Biochemist: What stands out at this site on the bacterial peroxiredoxin?

Structural biologist: A helical aspartate, which the starting antibody Fv grips with backbone hydrogen bonds. All the structures and binding effects we discuss are computed, not measured.

Biochemist: The target reads: MDEPLNLVLFSGTDDKLQAAAVLAAGAAALGKPVNVFLQYWALDAFRRDRIDRDHGLAPEAGPEGRTHVDDLRKAGQASWSETLRQAKDLGSIDIQACSLSMDLLGISESDLDPLVDGVEGVTAFYLNAGEGHMVFI

The starting Fv reads: VH: QVQLVQSGAEVKKPGSSVKVSCKASGYTITIYALNWVRQAPGQGLEWMGWILSFLRIEYYNPKFKGRVTITADKSTSTAYMELSSLRSEDTAVYYCARSASGGGMAYWGQGTTVTVSS VL: DIVMTQSPDSLAVSLGERATINCRSSQSLYYRRGNNFLEWYQQKPGQPPKLLIYKATNRASGVPDRFSGSGSGTDFTLTISSLQAEDVAVYYCFHGMNGQRTFGGGTKVEIK

Here is the predicted structure of the unmutated complex.
């Protein structure tokens, strides 16, 4: 079994979440397992009542960034959450909420979208990460 | 309602190519993975490859060694599988199949018979 | 490559009796949280395949509850608890692990 791609997601903006989703989909397509660990603002974006909302863009995107994203959406570009749902159908992707971030943000497991597979702590995430590449977004 | 409708039967000579179409309705063809699976007469199922065209990702069974090309055209809602350098062993029924959310190939085309003979 | 081995190659079962089909993979299909990336397909004569079970144990939409999947790791079973006439078909296991996609050889189920 190939070593996993390990994605630690901190940022909750739509553009950064889309970048993470594309990386996950690419890895899954190549048969590489993917572990996703949701922290802070990325975790907040995966709440059931927030996952399909507009989460804005990173500051460097500027006003032109919004126009480009809107144009892609009109052309049928999938959202980051739709991309992740597809990626999970293509390969082995496990999405875990950081238990510490859950506590800090006051989020319960029932608040999370079904895309999230469970809740785990950092040490469990490290143990499951193996020798795979670790990417922070 | 998701439907996949494939092109009609083909008779081909060895060494030529075939291009089978799969027209999708009830969903956006570029968003979901579309698989191609074949079945030779009296034989089992054989997975050929898939495409997720919105991400420009395709993956092929290495058995076919570059003879297979899978594409999709959003404007016509149609996917294609092209198999080149045909051999008699390529005589089979060819299916397109879409992955479902949650797993598995839940939606199948009716199949396209390709016969390779001299 | 992950090799999928089905047994038996064919099976004759009386109407109303239990049919059991086995699938063994050369490598584990388990990946975290109880998930096994194993699917079961039914193919009736002259028809395209139909998804029955995904992730080893989950029935696809519209599949009768007499069909059940079980097993984990390398050993999996499809069970038809009470065989009906319309269940005459070939059954295939399938895996989608590590970028590989492979069907088992199939098991033909007939009425005894």
């Amino acid at each position: 079994m190939d070593e996993p791609l390990n994605l630690v997601l901190f940022s909750g903006t739509d553009d950064k979440l889309q970048a993470a989703a594309v990386l996950a989909a690419g890895a899954a397509a190549l048969g590489k397992p993917v572990n996703v660990f949701l922290q802070y603002w990325a975790l907040d974006a995966f709440r059931r009542d927030r996952i399909d909302r507009d989460h804005g863009l990173a500051p460097e995107a500027g006003p032109e960034g919004r126009t480009h994203v809107d144009d892609l959406r009109k052309a049928g570009q999938a959202s980051w959450s739709e991309t992740l749902r597809q990626a999970k159908d293509l390969g082995s992707i496990d999405i875990q909420a950081c238990s510490l971030s859950m506590d800090l943000l006051g989020i319960s497991e029932s608040d999370l979208d079904p895309l999230v597979d469970g809740v785990e702590g950092v040490t469990a995430f490290y143990l499951n990460a193996g020798e795979g590449h670790m990417v922070f977004i | 309602q998701v439907q996949l409708v494939q092109s009609g039967a083909e008779v081909k000579k060895p060494g030529s190519s075939v291009k089978v179409s799969c027209k999708a309705s009830g969903y956006t063809i570029t968003i979901y993975a579309l698989n191609w699976v074949r079945q030779a007469p009296g034989q089992g199922l054989e997975w050929m490859g898939w495409i997720l065209s919105f991400l420009r990702i395709e993956y092929y069974n290495p058995k076919f060694k570059g003879r297979v090309t899978i594409t999709a055209d959003k404007s016509t809602s149609t996917a294609y599988m092209e198999l080149s350098s045909l051999r008699s062993e390529d005589t089979a029924v060819y299916y397109c199949a879409r992955s479902a959310s949650g797993g598995g190939m839940a939606y199948w085309g009716q199949g396209t018979t390709v016969t390779v003979s001299s | 490559d992950i090799v999928m081995t089905q047994s038996p190659d064919s099976l004759a079962v009386s109407l109303g009796e239990r049919a059991t089909i086995n699938c063994r993979s050369s490598q584990s299909l388990y990946y975290r949280r109880g998930n096994n990336f194993l699917e079961w397909y039914q193919q009736k004569p002259g028809q395209p395949p139909k998804l029955l079970i995904y992730k080893a144990t989950n029935r696809a939409s519209g599949v009768p509850d007499r069909f059940s999947g079980s097993g984990s790791g390398t050993d999996f079973t499809l069970t038809i608890s009470s065989l009906q006439a319309e269940d005459v078909a070939v059954y295939y296991c399938f895996h989608g692990m590590n970028g590989q996609r492979t069907f088992g050889g199939g098991t033909k189920v007939e009425i005894k």

How do they meet?

Structural biologist: Numbering runs sequentially along each chain; antibody residues are marked heavy or light, and the rest are the target's. Heavy CDR3 holds that aspartate, D89. Heavy CDR2 lies across helices bearing A25, A29 and T83, while light CDR1 reaches N35, D94 and E120 on the strands.

Biochemist: The first candidate is heavy Y32->R / heavy G102->R / light R101->I.

Structural biologist: Predicted binding is sharply reduced, with no reliable pose. Originally, heavy Y32 in CDR1 rests on Q86, while in the CDR3 loops heavy G102 hydrogen-bonds to D89 and light R101 to the L90 backbone. Any of the swaps could be responsible.

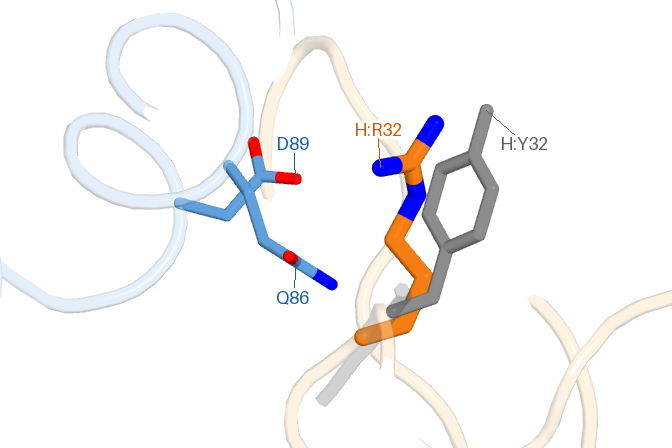
Heavy Y32->R near Q86 and D89, with the old side chain gray, the new orange and the target blue. Each close-up shows one of several predicted models, with close polar atoms joined by dashes; only those that persist from model to model count as bonds in the text.

Biochemist: What about light G96->K / G99->P / R101->K, all in CDR3?

Structural biologist: Predicted affinity is higher, making this the working design. The glycines only graze the target, whereas light K96 forms a salt bridge with D89 and light P99 lies against L30 and G31. Light K101 loses the L90 hydrogen bond, so charge pairing and new packing probably outweigh that cost.

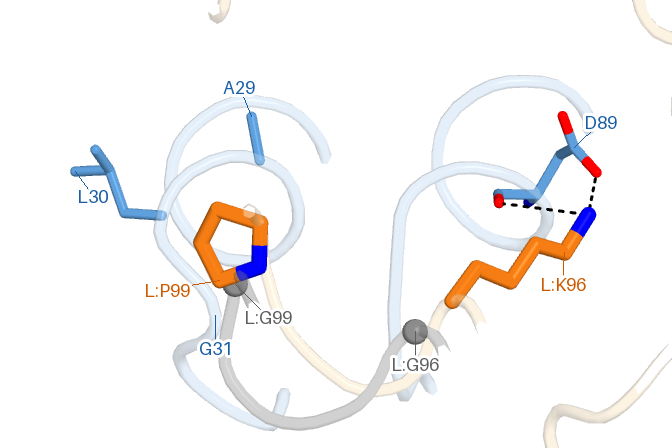
Light G99->P / G96->K with A29, L30, G31 and D89.

Biochemist: Heavy I31->L / L55->F?

Structural biologist: The model finds this much less likely to bind and cannot place it with confidence. Heavy I31 in CDR1 ordinarily touches A78, and heavy L55 in CDR2 touches V22. Both stay hydrophobic, so shape may be the problem.

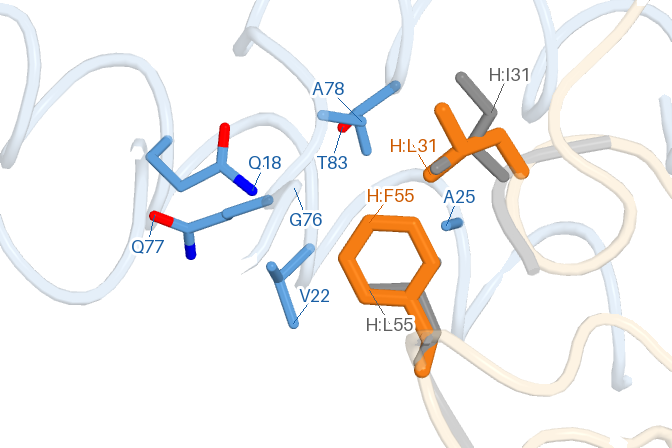
Heavy L55->F / I31->L near V22 and A78.

Biochemist: Heavy Y32->W / heavy L52->M / light R33->N?

Structural biologist: Predicted binding is essentially unchanged, so the working design stays. Heavy W32 adds contact with E82, and heavy M52 in CDR2 fits closer to Q86 and L90. Light N33 in CDR1 trades salt bridges with D94 and E120 for a hydrogen bond to the I93 backbone. Gains and losses may cancel.

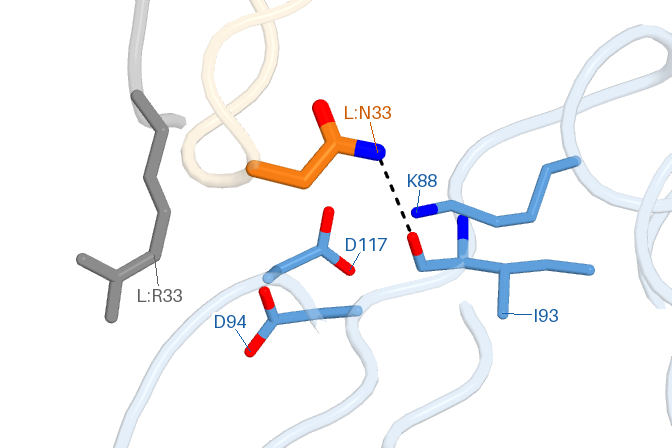
Light R33->N near I93, D94 and D117, with the old binder overlaid on the new pose.

Biochemist: Heavy I57->P / light F37->Y?

Structural biologist: The pair is predicted to weaken binding. Proline in heavy CDR2 gives up contact with A29, and tyrosine in light CDR1 keeps S92 but loses G91. Heavy F54 also leaves Q77 and A78, suggesting that its loop shifts.

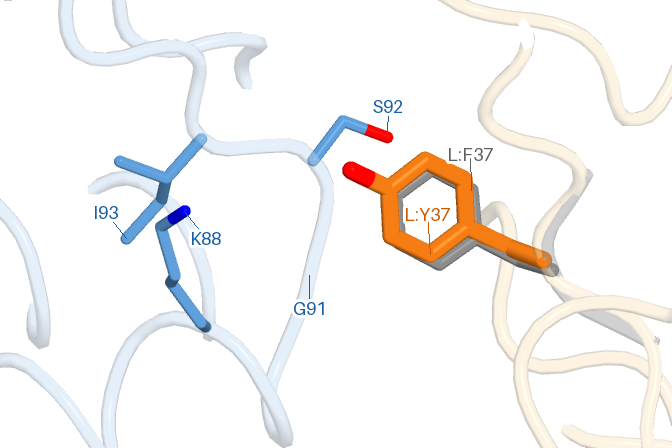
Light F37->Y near G91 and S92.

Biochemist: Light R32->T / K96->Y?

Structural biologist: Predicted affinity is far lower, and no dependable pose emerges. Light R32 in CDR1 normally hydrogen-bonds to N35 and the N128 backbone, and light K96 pairs with D89. Removing both positive side chains plausibly costs two anchors.

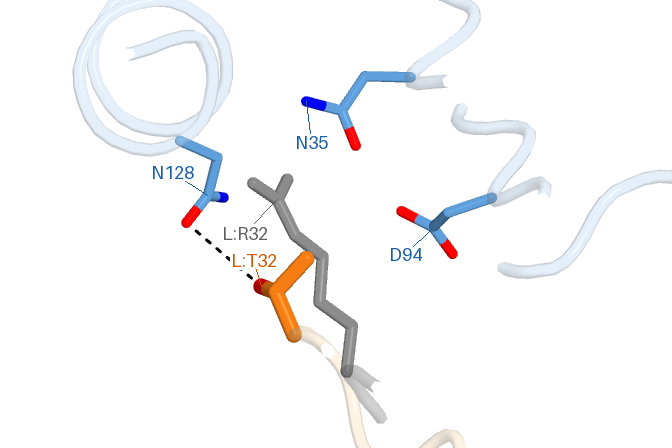
Light R32->T with N35, D94 and N128.

Biochemist: Heavy L52->Y / heavy I57->P / light F37->R?

Structural biologist: Together they are predicted to be harmless, though not enough to displace the working design. Proline again loses A29, but heavy Y52 leans on L90, and light R37 exchanges S92 packing for hydrogen bonds to the backbone from K88 to G91. Arginine suits the free carbonyls at a helix end, which may compensate.

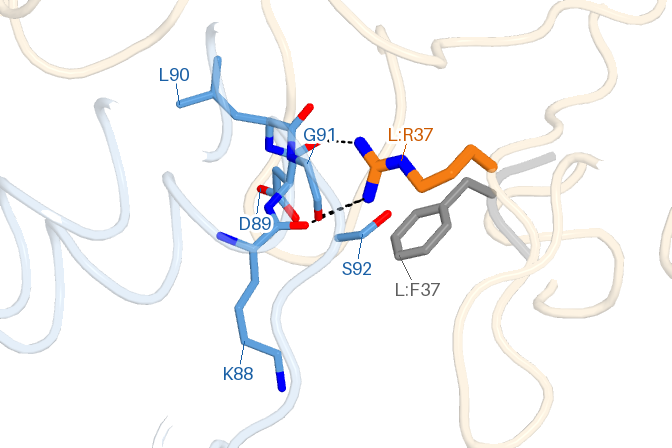
Light F37->R beside K88, D89, L90, G91 and S92.

Biochemist: Heavy G104->R / light R32->S?

Structural biologist: Predicted binding is reduced. Heavy G104 in CDR3 has a backbone hydrogen bond to D89, while its replacement makes no lasting contact. Light S32 only brushes N35 and N128, apparently too short for arginine's hydrogen bonds.

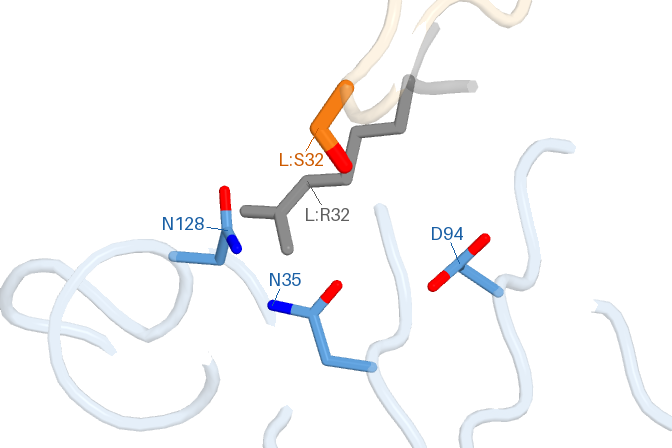
Light R32->S with N35, D94 and N128.

Biochemist: Heavy W50->I / S99->D?

Structural biologist: These are predicted to be very harmful, leaving no credible pose. Heavy W50 in CDR2 spans A29 and L90, which a smaller isoleucine may not manage. Heavy S99 in CDR3 hydrogen-bonds to D89, which would probably repel another aspartate.

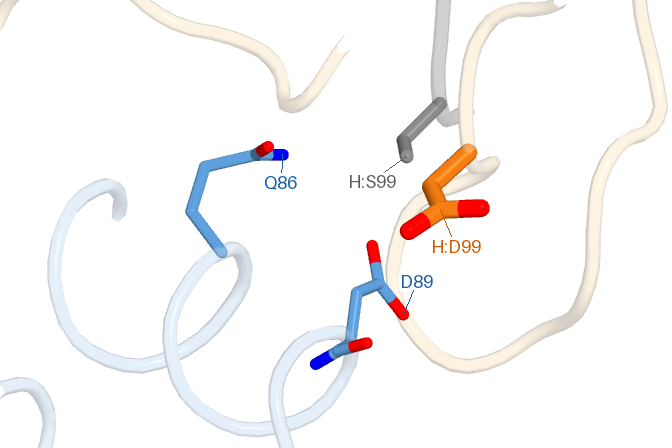
Heavy S99->D near Q86 and D89.

Biochemist: Heavy Y32->R / light R32->H?

Structural biologist: By the model, this is less likely to bind. Heavy R32 gains salt bridges with E82 and D89, but D89 loses its light K96 salt bridge and heavy S99 hydrogen bond. Light H32 keeps N35 while losing D94 and N128. New charge pairs may merely displace existing ones.

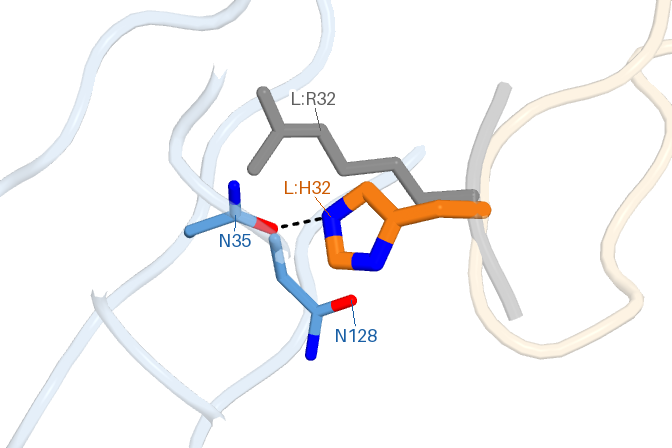
Light R32->H near N35 and N128, with the old binder overlaid on the new pose.

Biochemist: Heavy F54->I / heavy S101->D / light F37->W?

Structural biologist: Predicted affinity is lower. Heavy I54 retains Q77 and A78 but misses T83, which the larger ring reaches. Heavy D101 in CDR3 scarcely meets R85, and light W37 keeps the same partners. Lost packing or extra negative charge near this acidic helix could explain it.

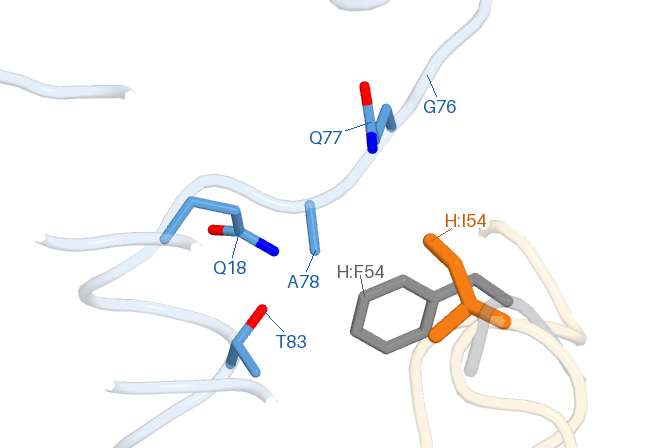
Heavy F54->I near Q77, A78 and T83.

Biochemist: Heavy I57->N / light M97->I?

Structural biologist: They are predicted to weaken binding greatly, and the pose becomes uncertain. Heavy I57 normally covers A29, and light M97 in CDR3 meets M1. A polar amide seems ill suited to alanine, though the branched isoleucine could also contribute.

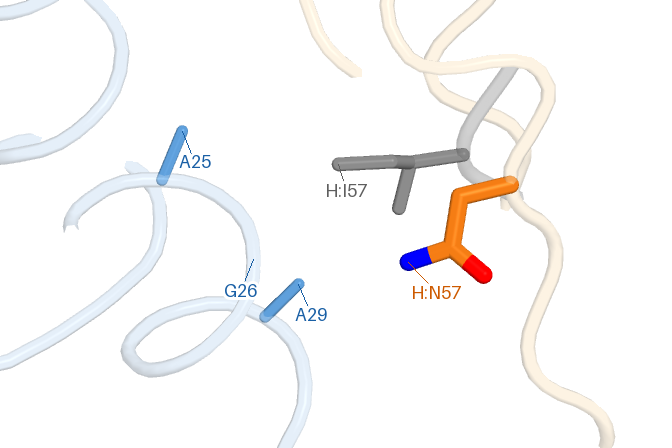
Heavy I57->N facing A25, G26 and A29.

Biochemist: Heavy T30->N / heavy F54->S / light Y31->N?

Structural biologist: This candidate is predicted to be harmful. Heavy N30 in CDR1 gains a hydrogen bond to the G76 backbone, but heavy S54 loses the ring's contacts. In light CDR1, N31 gives up tyrosine's packing on M1, P33 and S92 and its hydrogen bond to N35. Losing two aromatics probably dominates.

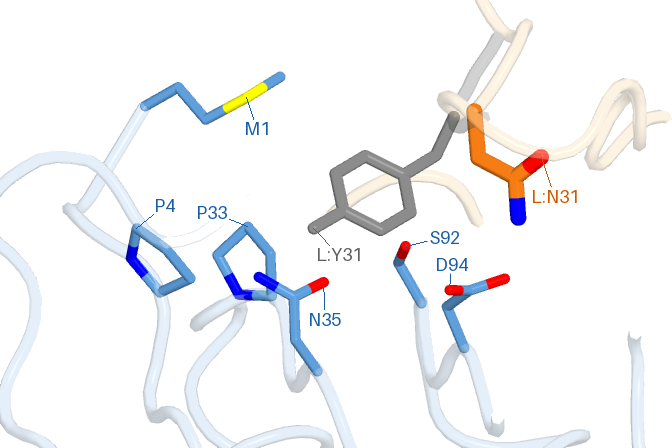
Light Y31->N near M1, P33, N35 and S92.

Biochemist: Heavy I57->L / light G34->T?

Structural biologist: Predicted binding is greatly improved, and this becomes the working design. Heavy L57 covers A25 and G26 as well as A29; branching farther from the backbone may suit that flat helical face. Light T34 in CDR1 hydrogen-bonds to the I93 backbone, where glycine has no steady contact. Either or both could drive the gain.

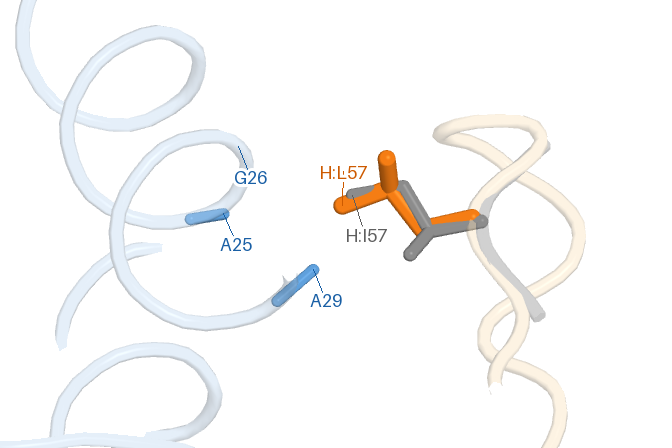
Heavy I57->L against A25, G26 and A29.

Biochemist: Heavy A33->V / light T57->S?

Structural biologist: The model rates this more likely to bind, so both swaps are kept. Heavy V33 in CDR1 preserves the backbone hydrogen bond to Q86 and adds packing against Q86 and L90, although heavy L57 loses G26. Light position 57 in CDR2 has no stable contact either way, so valine is the likelier, though unproven, cause.

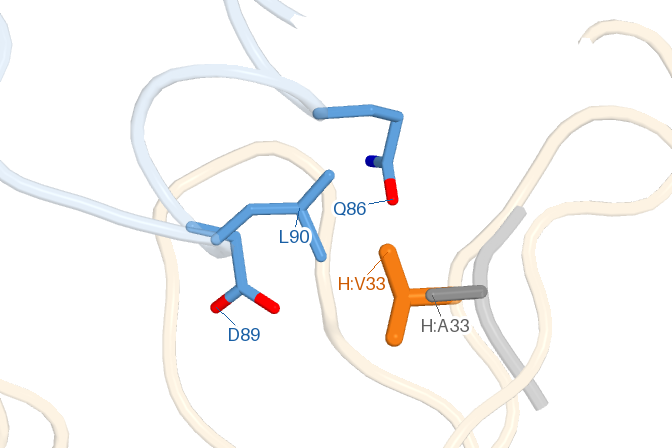
Heavy A33->V with Q86, D89 and L90.

Biochemist: Which design comes out best?

Structural biologist: That one, with a confidently modelled interface and predicted affinity far above the start. It carries heavy A33->V / I57->L and light G34->T / T57->S / G96->K / G99->P / R101->K, and reads: VH: QVQLVQSGAEVKKPGSSVKVSCKASGYTITIYVLNWVRQAPGQGLEWMGWILSFLRLEYYNPKFKGRVTITADKSTSTAYMELSSLRSEDTAVYYCARSASGGGMAYWGQGTTVTVSS VL: DIVMTQSPDSLAVSLGERATINCRSSQSLYYRRTNNFLEWYQQKPGQPPKLLIYKASNRASGVPDRFSGSGSGTDFTLTISSLQAEDVAVYYCFHKMNPQKTFGGGTKVEIK

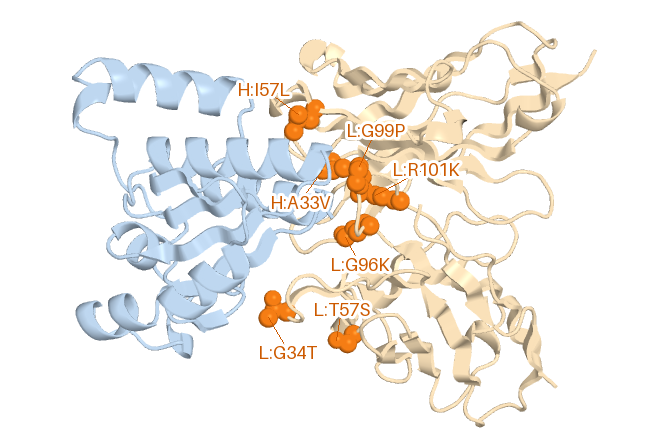
The final complex, target pale blue and binder pale orange, with changed side chains as orange spheres.

Biochemist: So what does this target want?

Structural biologist: The predictions favor surrounding D89 with a positive charge and hydrogen-bond donors: light K96, heavy S99 and the heavy G104 backbone. They favor hydrophobic cover on the helices, with heavy L57 on A25 and A29, V33 and W50 on L90, and F54 on Q77, A78 and T83. Near N35 and D94, they favor aromatic light Y31, long, positive R32 and small, polar T34.

Since every candidate combines swaps, individual preferences remain inferences. Still, the predictions argue against shortening light R32, shrinking the contacting aromatics, putting a polar residue at heavy 57, or adding acids or bulky arginines to heavy CDR3.